Scientist: The target is a bacterial WbqC-like protein, with this sequence: MKLGIMQPYFLPYIGYFQLLNAVDKYVIYDNIQYTKKGWINRNRILQNGKDLMITIPLEKDSDYLDVKERYLSVGFDKKKLLNQIRESYRKAPYFEQVMPLIERIVNFDDNNLFHYIDNSVREICRYLEINTEIIISSSLGIDHSLKGQDKVIAICKELKATDYYNAIGGQELYSPEEFKKENINLHFISSSPIEYKQFTNEFVPWLSILDVMMFNSLEDIHRILDNYELI

The starting minibinder is: QTAKERYRKQKKEAVKVAREQLKRDREEDGEESSSSDEDVEFSDDKQKKLSKIYGGLTNREILLIVRMMFGNIEV

In silico complex, binder last:
């Protein structure tokens, strides 16, 4: 059984879904501390040939709370966000197919930050035809005080994983030897370079999955999802 | 070693994107107190490993880049 584990990110870069698609089960960390100015509640879309940050505003609270303990701001203007996305992508080739999905995601009626992001990930997986089982970290019968590699190994053992997959960005944090001692094969996904036609000939890289869906057919996205090497 | 070459190129691009984003983040906060930088502290073991790979970057830059490349990293 192949396993991946990651923080919850709103409308993440396609590499997130490459990892999701590569595994049989995927654990989402609801019980991880929220990080300000990261990728949990914000991401980048295309506007006027440049990147534009979109942000899900949060109710003011302690920066030490877990994602599952944080809530959306009462003042979150969902209509304004949707209008911003429409202005950015109205002329995109797959706008009519993608925009209903984005409306469901943005209008999701739950103010809990983790639930809001979890729904968005599941909605996008359904659109992309990714059938991976998504498991919420806090539901696992492990010692949740464990951190880093020890926590990953404990989750792998609880779920009887034989193979653990991590994106290449974390390569130096995990010891293949320590995983092997527990009969777990460690793999790293290295995404191949991704380019596609946006509005102009100047490609803006590292944008949200939203940009990928707006400019690519589902068939082309399936090819992009497989366009990586294992290390 | 094609995959290794791709990783190096992607890492350089990710660093550039992250630095540009952090610059904008600081500009958005620039009308407020400059003491708003969050301390990002890794355990000593993580700090040693990350400094080896990402020398010359702040911990905030490292966190942003590693998570953009979807490394599973806890603060």
């Amino acid at each position: 059984m192949k396993l991946g584990i990651m923080q919850p990110y709103f409308l993440p870069y396609i590499g997130y879904f490459q990892l999701l698609n590569a595994v049989d089960k995927y654990v989402i960390y609801d019980n991880i501390q929220y990080t300000k100015k990261g990728w949990i509640n914000r991401n980048r879309i295309l506007q006027n040939g440049k990147d534009l940050m979109i942000t899900i505003p949060l109710e003011k609270d302690s920066d030490y709370l877990d994602v599952k303990e944080r809530y959306l701001s009462v003042g979150f203007d969902k209509k304004k966000l949707l209008n911003q996305i429409r202005e950015s992508y109205r002329k995109a080739p797959y706008f009519e197919q993608v925009m209903p999905l984005i409306e469901r995601i943005v209008n999701f009626d739950d103010n809990n930050l983790f639930h809001y992001i979890d729904n968005s990930v599941r909605e996008i997986c359904r659109y992309l035809e990714i059938n991976t089982e998504i498991i919420i970290s806090s539901s696992l019968g492990i010692d949740h005080s464990l951190k880093g590699q020890d926590k990953v190994i404990a989750i792998c053992k609880e779920l009887k994983a034989t193979d653990y997959y991590n994106a290449i960005g974390g390569q130096e944090l995990y010891s293949p030897e320590e995983f092997k001692k527990e009969n777990i094969n460690l793999h790293f996904i290295s995404s191949s370079p991704i380019e596609y036609k946006q509005f102009t000939n100047e490609f803006v890289p590292w944008l949200s999955i939203l940009d990928v869906m707006m400019f690519n057919s589902l068939e082309d996205i399936h090819r992009i999802l497989d366009n990586y090497e294992l290390i | 070693q094609t995959a290794k070459e791709r990783y190096r190129k992607q890492k350089k691009e990710a660093v550039k994107v992250a630095r540009e984003q952090l610059k904008r983040d600081r500009e958005e906060d620039g009308e407020e107190s400059s003491s708003s930088d969050e301390d990002v502290e890794f355990s000593d073991d993580k700090q040693k490993k990350l400094s080896k790979i990402y020398g010359g970057l702040t911990n905030r830059e490292i966190l942003l880049i590693v998570r953009m490349m979807f490394g599973n990293i806890e603060v």

All structures and binding effects here come from computation, not measurement.

What happens with Y7->F/V17->I in the binder?

Colleague: Y7 rests against target I168, while V17 only grazes target R44 and W206. The mutant is more likely to bind, by the model, and becomes the best design so far. F7 keeps the I168 contact, and I17 settles against R44 and W206. Isoleucine's extra carbon may fill a gap, though either substitution could be responsible.

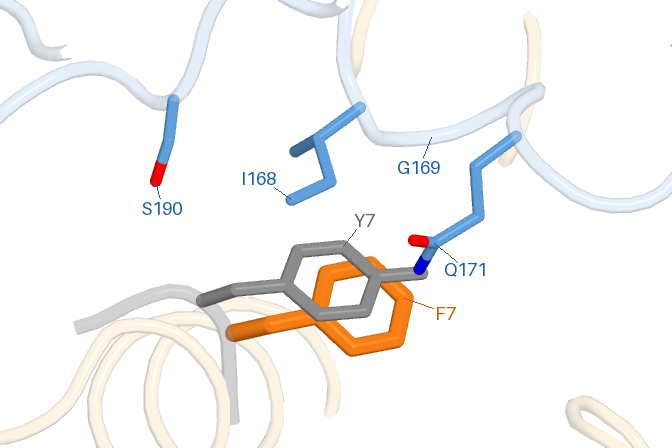
Y7->F near target I168 and G169, with the old side chain gray, the new one orange and target residues blue. These views use one predicted model apiece and draw its polar contacts as dashes; the text counts only contacts that most of the models share.

Scientist: Building on that, what about R6->Y/I53->W?

Colleague: R6 forms a salt bridge with target E229 and a hydrogen bond with S190; I53 leans on target E172. By the model, this mutant is less likely to bind. Both new rings find hydrogen bonds, Y6 to target W206 and W53 to E172, but R6's polar links disappear and the binder shifts. Lost charge pairing or added bulk could explain it.

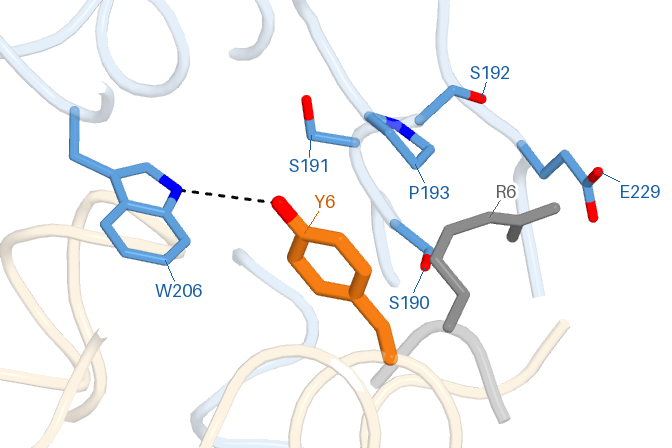
R6->Y beside target S190, P193, W206 and E229.

Scientist: And F70->Y alone?

Colleague: F70, in the binder's terminal loop, nestles among target M6, Y9, Y13, G15 and Y16. The model makes the mutant less likely to bind. Y70 leaves that pocket for target I168 and G169, suggesting that the added hydroxyl is awkward to accommodate.

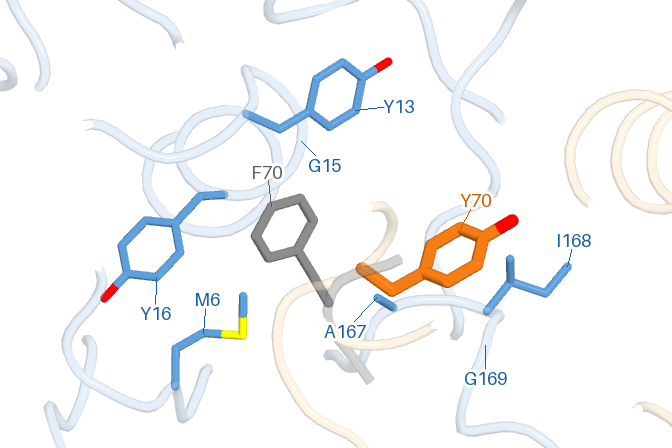
F70->Y with target M6, Y16, I168 and G169.

Scientist: Suppose it comes paired, as D25->S/F70->Y?

Colleague: Besides F70's pocket contacts, this involves D25, which touches target K37 and forms a salt bridge with R42. Binding is again less likely in the model. Here Y70 stays in the pocket, hydrogen bonding to the backbone of target Y13, so displacement cannot be the whole story. S25 keeps a hydrogen bond to R42 but gives up the charge pairing, which may also cost something.

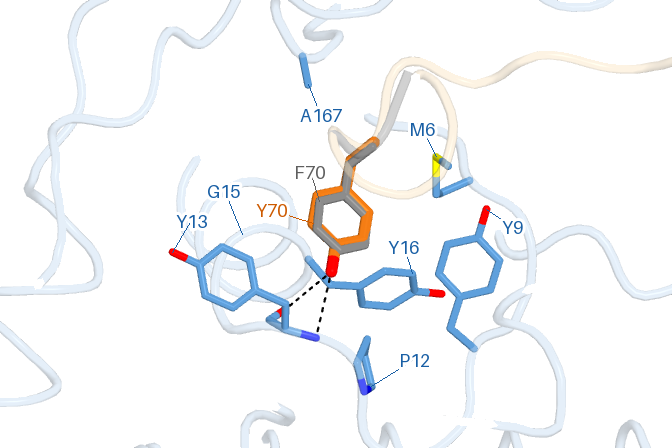
F70->Y among target Y9, Y13, G15 and Y16.

Scientist: How does F7->M/L64->A fare?

Colleague: F7 contacts target I168. L64 lies against target G38 and W39, with a backbone hydrogen bond to W39. This mutant is far less likely to bind, by the model. M7 still reaches I168, but A64 hardly meets W39. Stripping the nonpolar cover from that tryptophan is a plausible cause, though the substitutions aren't separated.

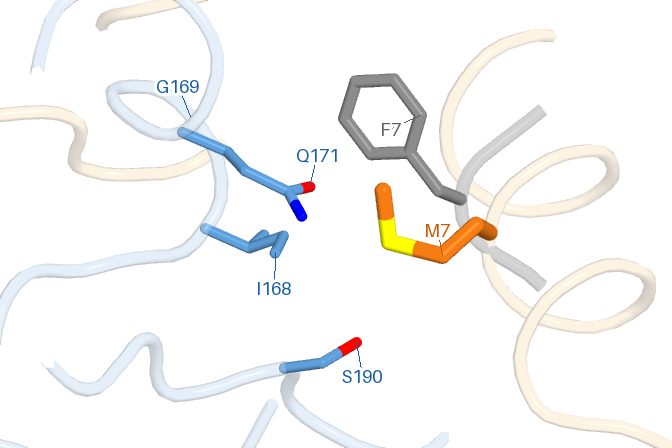
F7->M near target I168 and S190.

Scientist: What about F7->M/M69->N?

Colleague: F7 sits on target I168, and M69 on target G169 and W206. The prediction is a mutant less likely to bind. M7 preserves its contact, whereas the shorter, polar N69 only brushes its neighbors. That probably weakens the packing, although methionine at 7 may contribute to both of these losses.

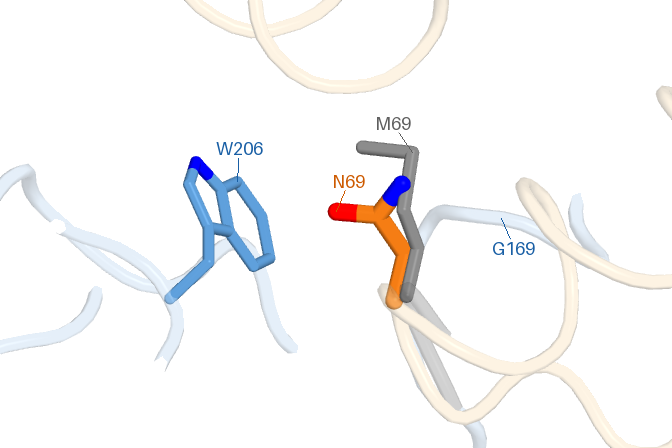
M69->N beside target G169 and W206.

Scientist: What does I17->S/L63->A do?

Colleague: I17 lies against target R44 and W206, and L63 lightly touches target T35. By the model, binding becomes far less likely. No reliable bound arrangement emerges, so there are no new contacts to read. Shrinking two hydrophobic side chains might undermine the interface or the binder's own fold.

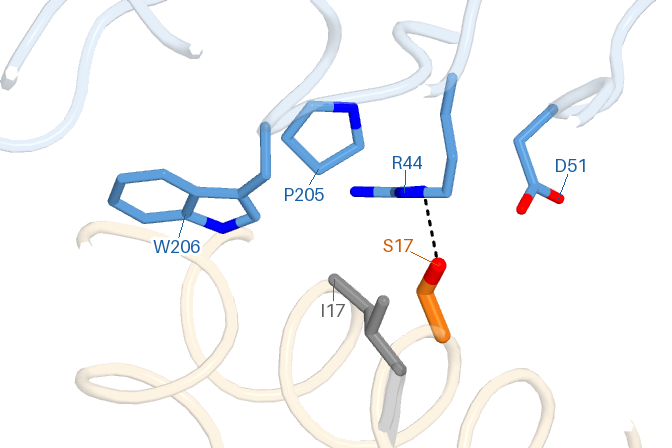
I17->S near target R44 and W206.

Scientist: And E13->A/L64->R?

Colleague: E13 accepts a hydrogen bond from target W206, while L64 covers target G38 and W39. This mutant too is far less likely to bind, and the model cannot place it with confidence. Alanine cannot make E13's bond, and arginine may sit poorly near target K36 and K37, but both explanations are conjecture.

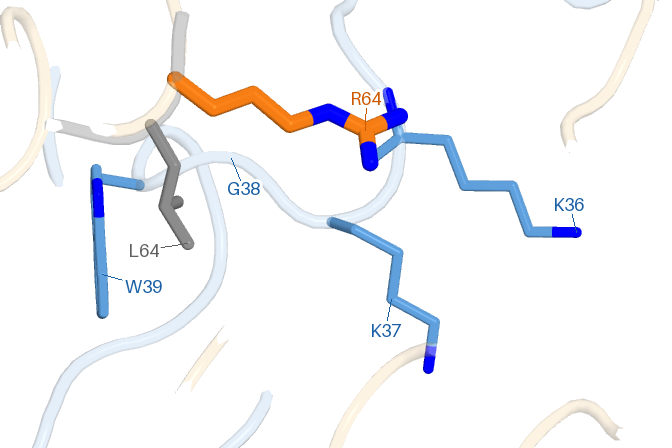
L64->R by target K36, K37, G38 and W39.

Scientist: Back in the loop, how about G71->P?

Colleague: G71 skims several target residues, including M6, A167 and G169. The mutant is about as likely to bind, by the model, so the best design so far stands. P71 gains contact with target M6 and Y16, while binder N72 loses its hydrogen bond to target Q7. The gains and losses may cancel.

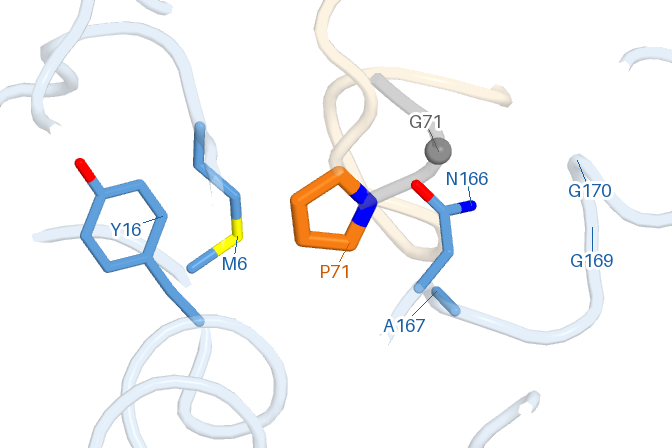
G71->P with target M6, Y16 and G169.

Scientist: What comes of R67->Q/F70->P?

Colleague: R67 touches target Q7 and Y9 and hydrogen bonds to T35; F70 fills the pocket around target M6 and Y16. The model rates this mutant more likely to bind, making it the best design so far. Q67 keeps Y9 and T35 and adds packing and a hydrogen bond to the backbone of target W39. P70 retains M6, G15 and Y16, so an aromatic ring seems dispensable. Glutamine's extra bond or proline stiffening the loop could each help.

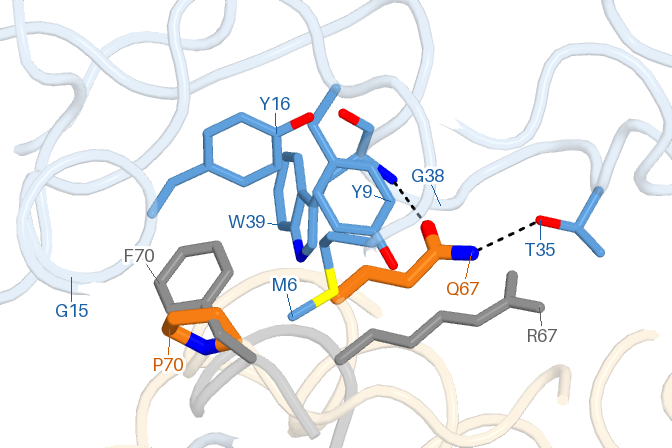
F70->P and R67->Q with target M6, Y9, Y16, T35 and W39.

Scientist: From that design, what about K49->N/I53->Q?

Colleague: K49 touches target L173, and I53 touches target E172. The predicted chance of binding is essentially unchanged, and neither substitution is kept. N49 moves to E172, and Q53 hydrogen bonds to the backbone of target I168, Q171 and E172. Such bonds may merely replace ones made with water.

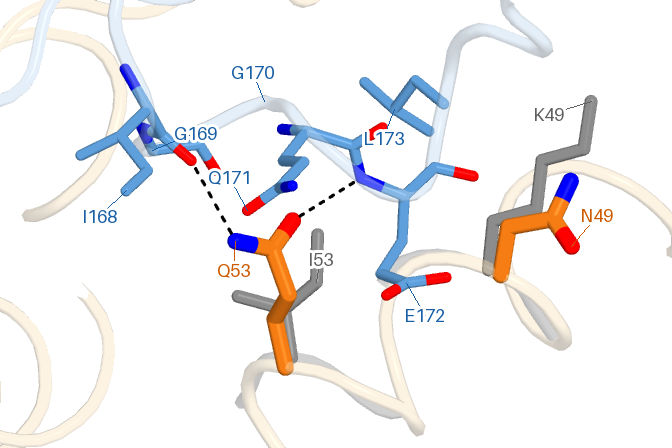
I53->Q and K49->N near target I168, Q171, E172 and L173.

Scientist: And G71->V?

Colleague: G71 now makes only glancing contact with target M6 and A167. With valine, the mutant is more likely to bind, by the model, and takes over as the best design so far. V71 rests on target G169, and binder N72 gains a backbone hydrogen bond to target N166. A small branched side chain probably fills space and steadies the loop in a way proline, tried in an earlier design, does not.

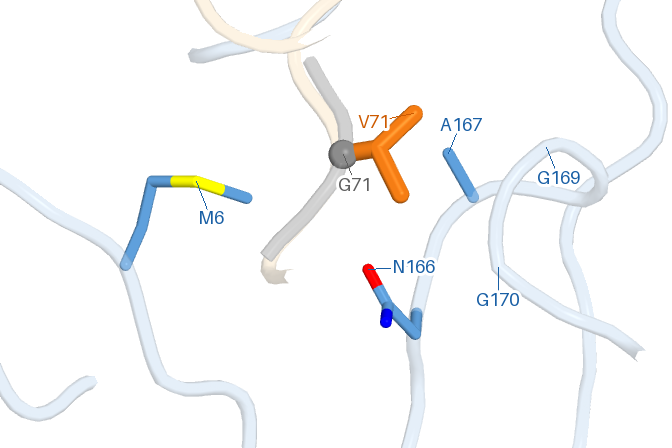
G71->V beside target N166, A167 and G169.

Scientist: What is the effect of E38->S/I73->V?

Colleague: E38 has no lasting contact with the target, and I73 leans on target L173. Binding is about equally likely in the model, so these aren't adopted. S38 also makes no stable contact, and V73 still reaches L173, suggesting that isoleucine's extra carbon matters little here.

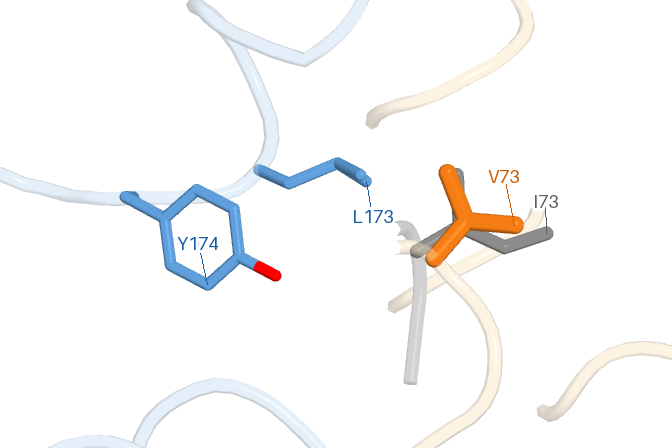
I73->V near target L173 and Y174.

Scientist: How about F7->W/V71->G?

Colleague: F7 contacts target I168 and G169, and V71 also meets G169. This mutant is less likely to bind, by the model. W7 keeps both contacts, but G71 makes little contact and binder N72 loses its bond to target N166. Undoing the helpful valine could account for the drop, leaving tryptophan's own effect uncertain.

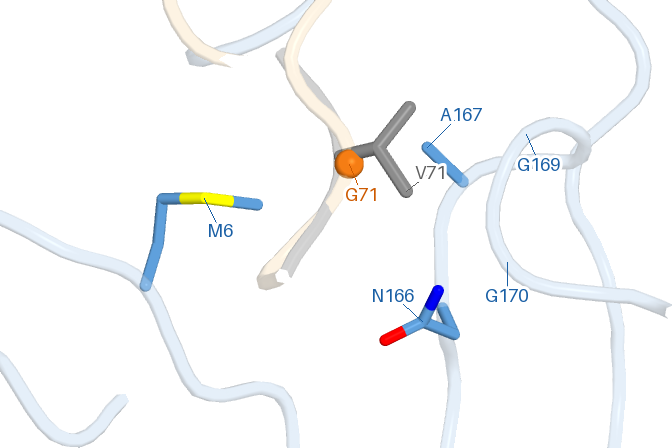
V71->G with target M6, N166, A167 and G169.

Scientist: And R24->K/E38->S?

Colleague: R24 forms a salt bridge with target D51 while sitting near the similarly charged target R44; E38 has no regular partner. The model finds the mutant no more or less likely to bind, and it is set aside. K24 keeps the salt bridge without the close approach to R44, and S38 remains unengaged. Either positive side chain appears to serve.

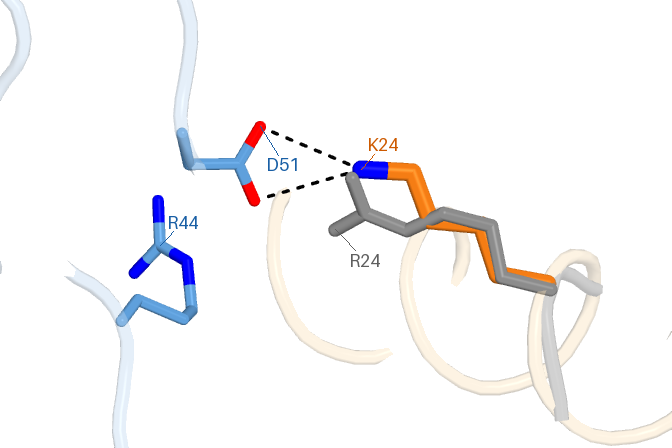
R24->K near target R44 and D51.

Scientist: What happens with I17->A/P70->T?

Colleague: I17 rests on target R44 and W206, and P70 on target M6, Y9, G15 and Y16. By the model, the mutant is less likely to bind. A17 scarcely reaches R44, and T70 keeps only Y16, adding a hydrogen bond to its backbone. Both positions lose nonpolar contact, which that bond apparently cannot repay.

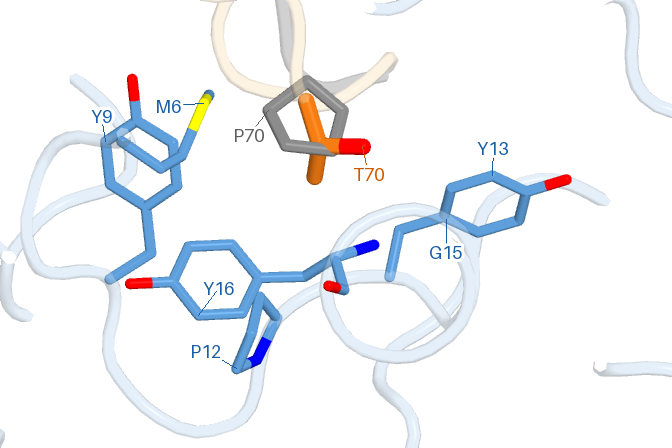
P70->T among target M6, Y9, G15 and Y16.

Scientist: Which design comes out best overall?

Colleague: The one carrying Y7->F/V17->I/R67->Q/F70->P/G71->V. By the model, it is far more likely to bind than the starting design, and its interface is confidently predicted.

Its sequence is: QTAKERFRKQKKEAVKIAREQLKRDREEDGEESSSSDEDVEFSDDKQKKLSKIYGGLTNREILLIVQMMPVNIEV

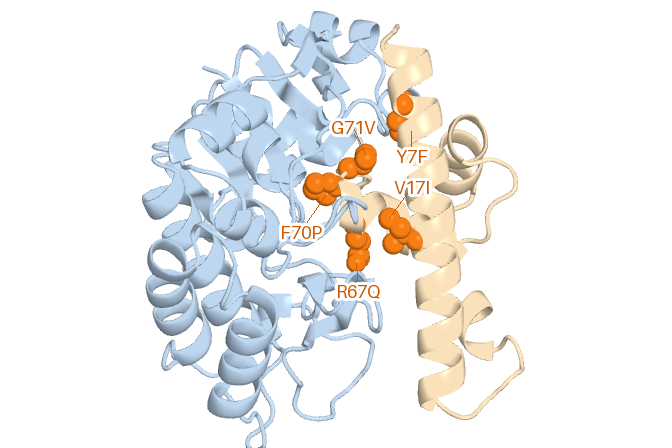
The final complex, with the target pale blue, the binder pale orange and side chains that differ from the start as orange spheres.

Scientist: So what does this target want from a binder?

Colleague: The predictions favor nonpolar cover for its tryptophans: binder L64 on target W39, and binder I17, M68 and M69 on target W206. Binder F7 covers target I168. In the loop, they favor compact P70 against target M6 and Y16, and V71 against target G169, the only gain traced to a single substitution.

Polar partners complete the modelled interface. Binder Q67 bonds to target T35 and W39, E13 to target W206, and N72 to target Q7 and N166. Positive side chains at 6 and 24 meet target E229 and D51, while acidic D25 and D29 meet target R42 and K37. Positions 38, 49, 53 and 73 tolerate some variation.

The predictions argue against tyrosine at 70. Less certainly, since these changes come in pairs, they discourage shrinking 17, 64 or 69, putting a charge at 64, and giving up the salt bridges at 6 and 25. Extra hydrogen bonds alone do not reliably improve predicted binding.